The target is an HxlR-type helix-turn-helix domain-containing protein, or possibly one domain of it. Its site is mostly helical, with leucine-rich patches bordered by charged and polar side chains.

Target sequence: MSPTHSDVTTDNPNPTPLERCTQAHREDPGIRAVHDRLGDKWSLLVIVELTHGPLRFRQLQHAVGGISQRMLTLTVRRLERDGLVHRTVYPTVPAQVDYRLTEMGASLTHLLKALADWSLEHRKDITQAQTDYDHTHPGRPVR

Starting binder, 65 residues: DDDDDPEFESPEDMFDFFFRTLRALYRMGEISRSEWKRALRRMYDYYKDNGNEEAARFILRLINQ

Here is the predicted structure of the unmutated complex.
Amino acid sequence: MSPTHSDVTTDNPNPTPLERCTQAHREDPGIRAVHDRLGDKWSLLVIVELTHGPLRFRQLQHAVGGISQRMLTLTVRRLERDGLVHRTVYPTVPAQVDYRLTEMGASLTHLLKALADWSLEHRKDITQAQTDYDHTHPGRPVR
Amino acid sequence: DDDDDPEFESPEDMFDFFFRTLRALYRMGEISRSEWKRALRRMYDYYKDNGNEEAARFILRLINQ
Repeated sequence: MSPTHSDVTTDNPNPTPLERCTQAHREDPGIRAVHDRLGDKWSLLVIVELTHGPLRFRQLQHAVGGISQRMLTLTVRRLERDGLVHRTVYPTVPAQVDYRLTEMGASLTHLLKALADWSLEHRKDITQAQTDYDHTHPGRPVR
Repeated sequence: DDDDDPEFESPEDMFDFFFRTLRALYRMGEISRSEWKRALRRMYDYYKDNGNEEAARFILRLINQ
């Protein structure tokens, strides 16, 4: 046992907590969903376009723009599974379906507004900070 | 699941998302007209800075409404 884990076979004798716990990431399913939605353009656009009220599938596809039917189907299914979107089937002939934000999904729009406001306010500040940094760190720094 | 996330979008895609977000909230009455126009002027500035004359002109029309 000891020779197998000796300096010969191990590149990092001082592993971090993350290195020891990577396999213990059973994944908090709720946090995973937050991560996945914040990185998913289509999910965020669907949430935004449903903010004003319910839309039928084709109306939603048109409002989002540039999304295929297959991708929209996957996206709304994911959002419904996460509890951010609610799908309603009406007993009409032919059957009608709409999509709407849940209360939880609607609450996410406050965070999206805050992000948009911050970005609009600070994009030039960021550019200036980059310019200042580059002037004092010429060449090819890490960043 | 992490492998299936879309790649991060271009700055233009992110800015389009910001526009849609603020437009939706304005239409719902969640932001005032003055707040909306301030956002539009910042968006106009962005599109001008990035050479997107068509988008800039579109935003200018919204400002003048």

The binder's first helix lies across the target's Leu44, Leu45, Leu112 and Ala116, while its second reaches the target's Lys113, Leu120 and Arg123. All structures here are computed models, so every binding outcome is a prediction rather than a measurement. Each binder mutant is compared with the parent sequence, the best design up to that point.

What happens with F17Y in the first helix and I31T in the loop after it? The pair is predicted to be severely damaging. Phe17 normally rests against the target's Leu44, Leu45, Val48 and Leu112, and Ile31 against its Lys113, but the mutant cannot be placed reliably. Burying a hydroxyl among leucines may be costly, though either swap could be responsible.

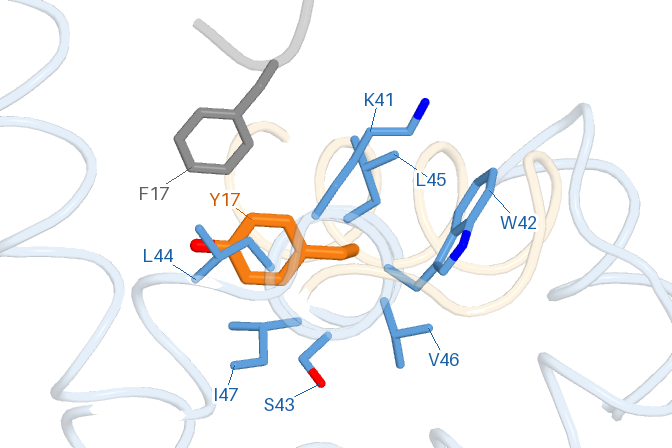
F17Y laid onto the parent's pose near target residues Lys41 to Ile47, with the old side chain gray, the new one orange and the target blue. Dashes in these pictures mark polar contacts in a single prediction; some don't hold up in repeat predictions, and the text doesn't count them.

How does the binder fare with D1H at its tip and D13N in the first helix? Binding is predicted to weaken. Position 1 has no stable partner either way, whereas Asp13 forms a salt bridge with the target's Lys41. Neutral asparagine only grazes that lysine, so the lost charge is the likelier cause.

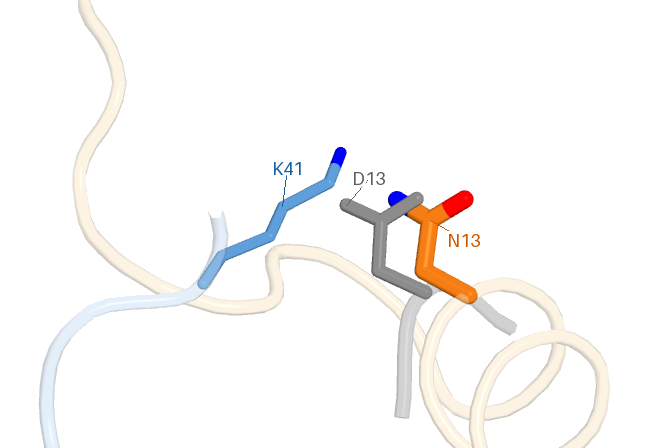
D13N beside the target's Lys41.

What about D2P in the opening loop with R27H late in the first helix? The predicted effect is positive, and this mutant becomes the parent sequence. Arg27 leans on the target's His52; histidine keeps that contact and adds a hydrogen bond. This may explain the gain, although Pro2, which finds no lasting partner, could help indirectly.

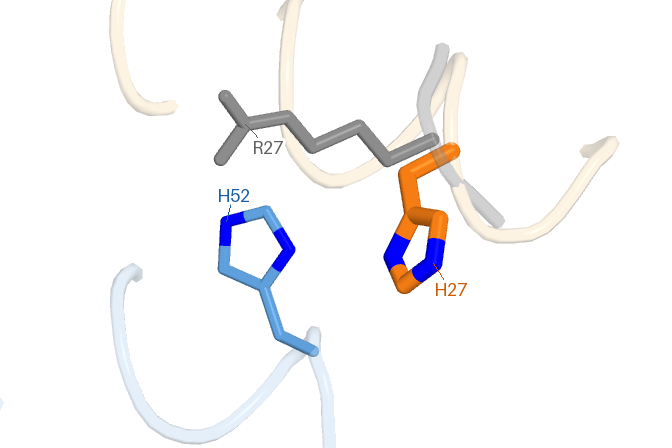
R27H beside the target's His52.

How do E9M in the opening loop and F15Y in the first helix compare? They are predicted to weaken binding. Met9 gains contact with the target's Lys41 and Leu44, but binder residues Pro6 and Phe8 lose their hold on that lysine. Tyr15 keeps the target's Leu120 and gives up its Arg123. The new packing seems not to repay these losses.

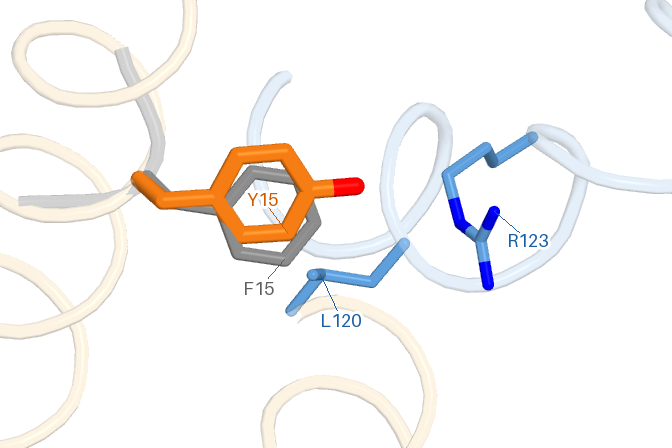
F15Y with the target's Leu120 and Arg123.

What follows from F18G and Y46Q, one in each helix? The predicted effect is strongly negative, and no dependable pose emerges. In the parent sequence, Phe18 covers the target's Ala116 and Ser119, and Tyr46 lies along its Arg123. Both rings disappear, and flexible glycine may also loosen the first helix.

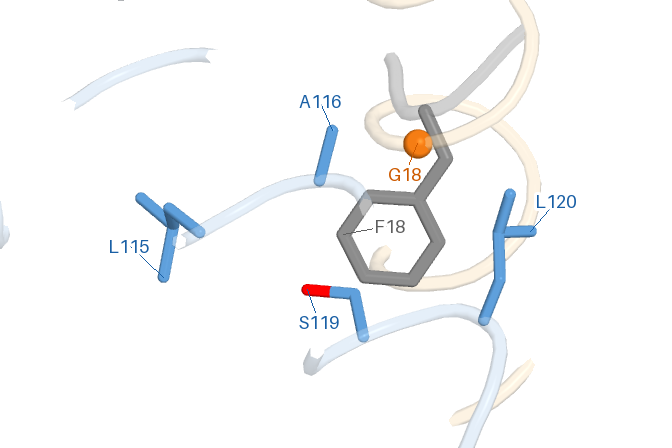
F18G with the target's Leu115, Ala116, Ser119 and Leu120.

Where does E9L lead when paired with D45Y in the second helix? This mutant is predicted to be damaging. Position 45 only brushes the target's Arg123 in either form. Leu9 meets the target's Lys41, and again the binder's Pro6 and Phe8 let go of it, suggesting that a greasy residue at position 9 rearranges the loop.

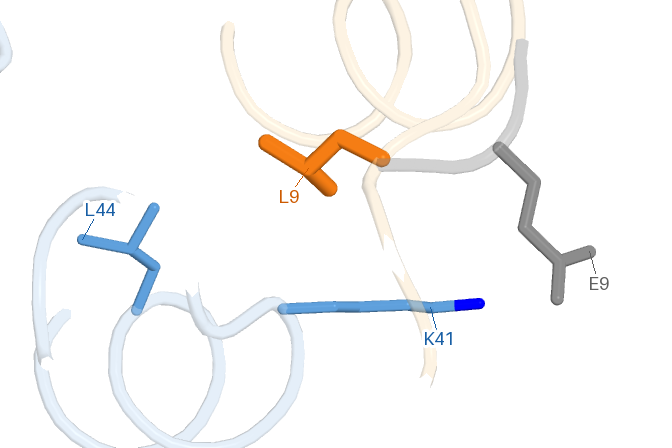
E9L near the target's Lys41 and Leu44, with the old binder laid onto the new pose.

What if an arginine changes in each helix, through R23K and R42H? Weaker binding is predicted. Lys23 loses arginine's faint contact with the target's Glu49 and His52. Arg42 spans the target's Leu120 and Glu121, whereas the shorter, mostly neutral histidine reaches only the leucine. Reduced reach may be the problem.

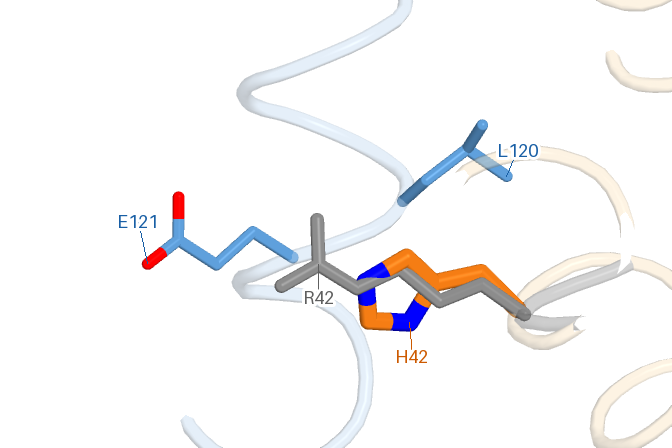
R42H with the target's Leu120 and Glu121.

What comes of D5S in the opening loop and Y46F in the second helix? The pair is predicted to be advantageous, and both swaps are carried forward. Ser5 lacks aspartate's backbone hydrogen bond to the target's Trp42 in this model, while Phe46 lies against the target's Arg123 as tyrosine does. These contacts do not explain the gain.

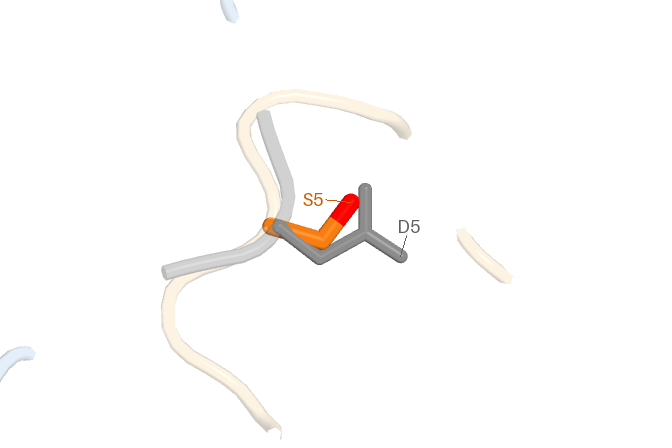
D5S, with no target residue close enough to be drawn.

How does the first helix respond to F17L and L22Y? These swaps are predicted to strengthen binding, and both join the parent sequence. Leu17 gives up the target's Val48 but still nestles among its Leu44, Leu45 and Leu112. Where Leu22 touches only the target's Ala116, Tyr22 also reaches its Lys113 and Leu120 and hydrogen-bonds to both the backbone and side chain of its Asp117. A broad ring with a polar tip plausibly suits this mixed surface, though neither swap is tested alone.

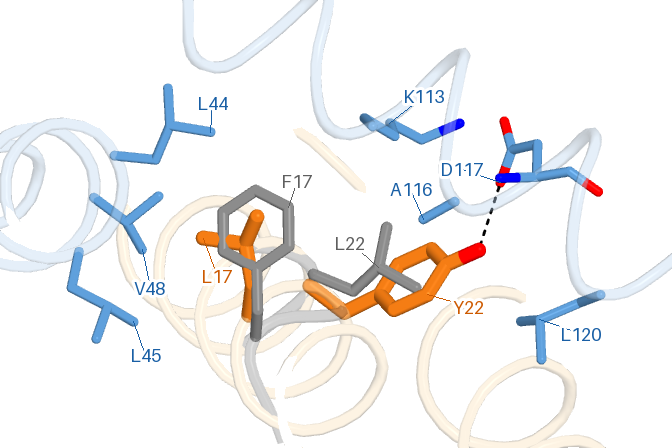
F17L and L22Y with the target's Leu44, Leu45, Val48, Lys113, Ala116, Asp117 and Leu120.

And F8Y in the opening loop with F46L in the second helix? They are predicted to be tolerated, with no clear gain, so neither is kept. Tyr8 holds the target's Lys41 but loses its Leu44, while Leu46 retains the target's Arg123 and adds its Leu120. These small changes may cancel.

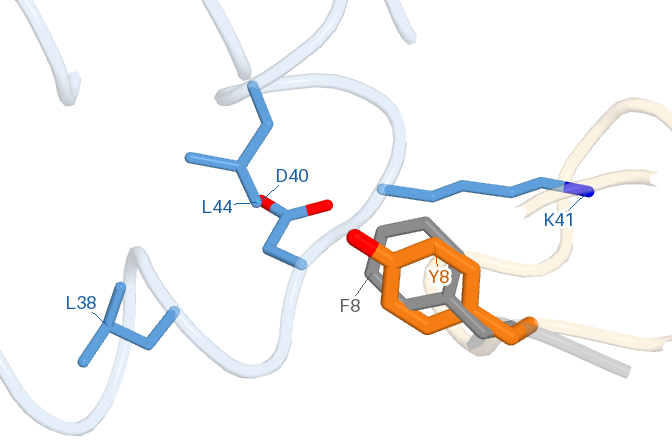
F8Y with the target's Leu38, Asp40, Lys41 and Leu44.

What do T21D in the first helix and R42F in the second bring? Binding is predicted to weaken sharply, and the mutant's placement is uncertain. Thr21 sits against the target's Leu112 and Lys113, where aspartate would probably bury a charge. Replacing Arg42, beside the target's Leu120, may add to the harm.

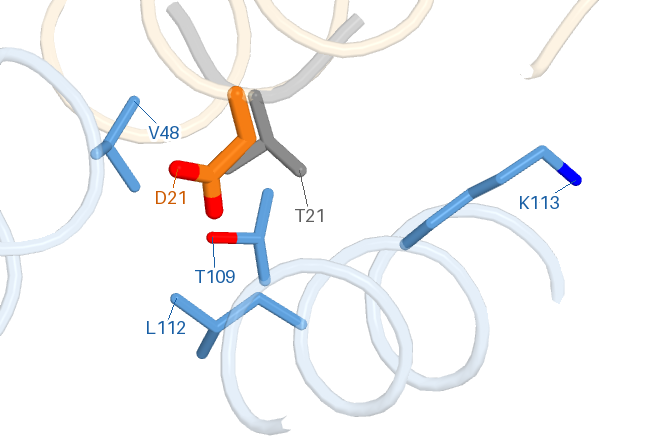
T21D laid onto the parent's pose, with the target's Val48, Thr109, Leu112 and Lys113.

What if a side chain is shortened in each helix, with F18V and E35D? The result is predicted to be highly damaging. Val18 contacts the target's Ala116 and Leu120 but misses its Leu115 and Ser119, which phenylalanine reaches. Asp35 loses the salt bridge to the target's Lys113, and the binder's Tyr22 loses a hydrogen bond. Similar chemistry apparently cannot make up for lost length.

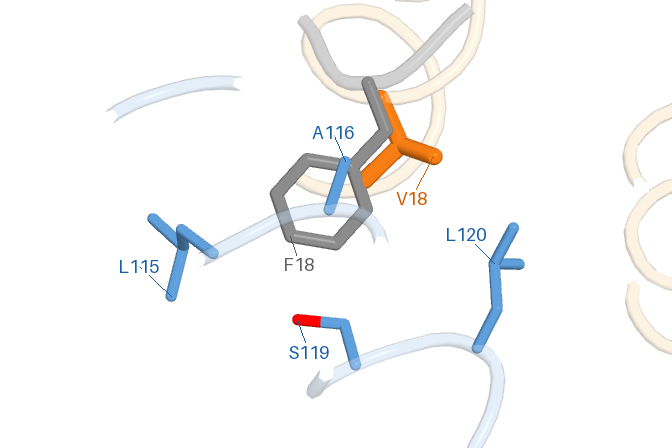
F18V with the target's Leu115, Ala116, Ser119 and Leu120.

How do R23L in the first helix and D45N in the second play out? The predicted effect is neutral, and the parent sequence stays. Position 23 trades a salt bridge with the target's Glu49 for packing against its His52, perhaps an even exchange. Position 45 remains at the fringe of the interface.

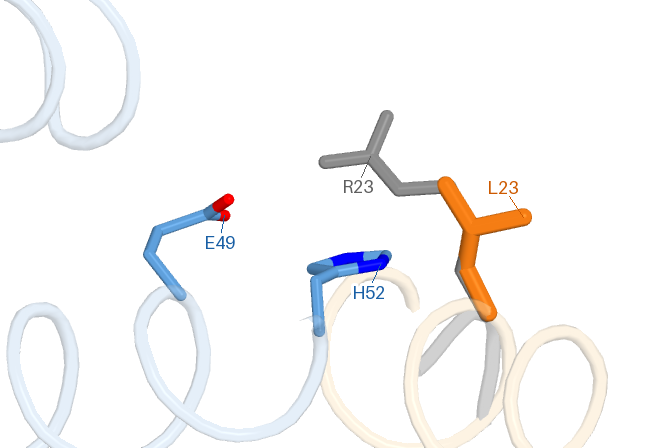
R23L with the target's Glu49 and His52.

What happens around the end of the first helix with M28F and E30L? The predicted effect is negative. Flexible Met28 fits against the target's Thr51 and His52, whereas the rigid ring hardly reaches the threonine. In the adjoining loop, leucine cannot form Glu30's hydrogen bond to the target's His110. Either loss could matter.

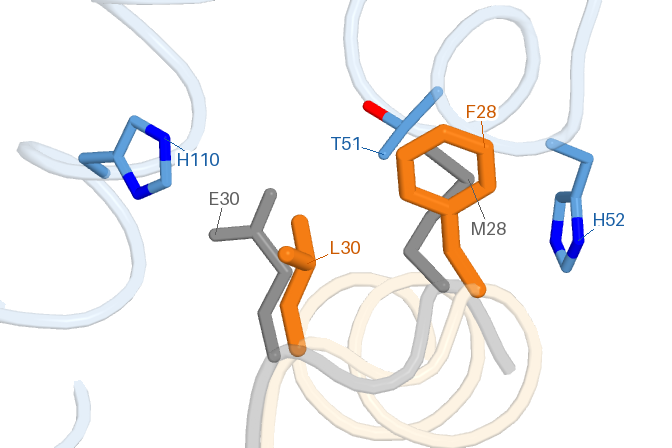
M28F and E30L with the target's Thr51, His52 and His110.

What of R20H and M28R, both in the first helix? Predicted binding is about unchanged, and neither swap is retained. Arg20 pairs with the target's Glu49 and hydrogen-bonds to the backbone of its Ala63 and Val64; histidine bonds only to the glutamate. Arg28 keeps the target's Thr51 but not its His52. The contacts leave it unclear why these losses cost so little.

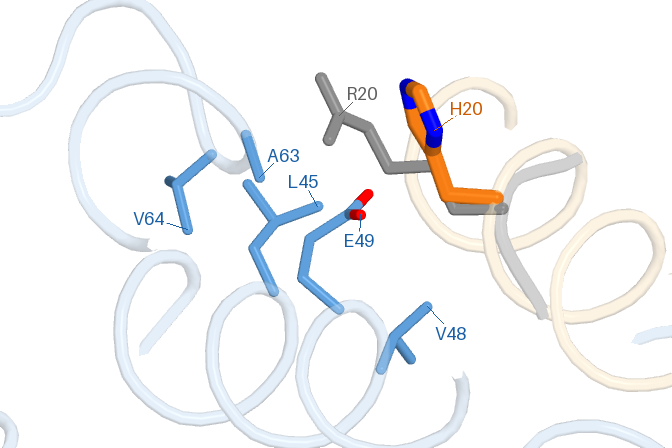
R20H with the target's Leu45, Val48, Glu49, Ala63 and Val64.

How do two glutamines fare, E9Q in the opening loop and A24Q in the first helix? They are predicted to be tolerated without benefit, so the parent sequence stands. Position 9 has no stable partner either way. Gln24 keeps alanine's contact with the target's Thr51, reaches its Val48, and hydrogen-bonds to its Glu49 and His52 backbone. The cost of shedding water may offset those bonds.

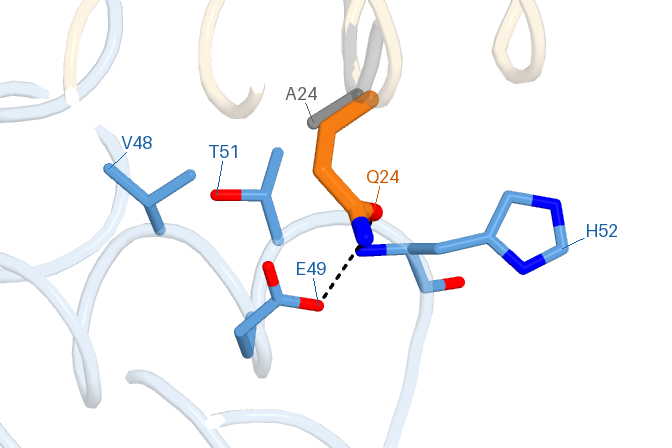
A24Q with the target's Val48, Glu49, Thr51 and His52.

The best design overall carries D2P, D5S, F17L, L22Y, R27H and Y46F. Its interface is modeled with confidence, and it is predicted to bind far better than the starting binder.

Its sequence: DPDDSPEFESPEDMFDLFFRTYRALYHMGEISRSEWKRALRRMYDFYKDNGNEEAARFILRLINQ

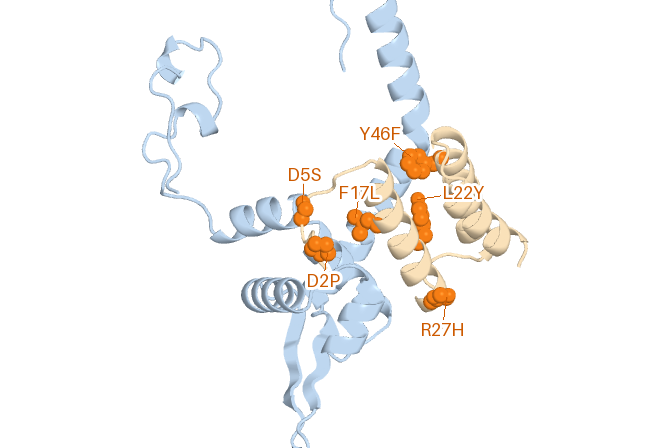
The final complex, with the target pale blue, the binder pale orange and side chains that differ from the start as orange spheres.

Because the swaps come in pairs, preferences at single positions are inferences. The predictions favor a first helix with nonpolar leucine at position 17, a full phenylalanine ring at 18, a small uncharged residue at 21, and tyrosine at 22 reaching the target's Asp117. Around this core, they favor binder residues Asp13, Glu30 and Glu35 near the target's Lys41, His110 and Lys113, respectively. They also lean toward the binder's Phe15, His27 and Arg42, a flexible side chain at 28, and a hydrophobic one at 46. Binder positions 20, 23 and 24 appear more forgiving. The predictions disfavor a hydroxyl or charge against the target's leucines, shorter side chains at binder positions 18 and 35, and greasy residues at position 9 that add a contact while disturbing their neighbors.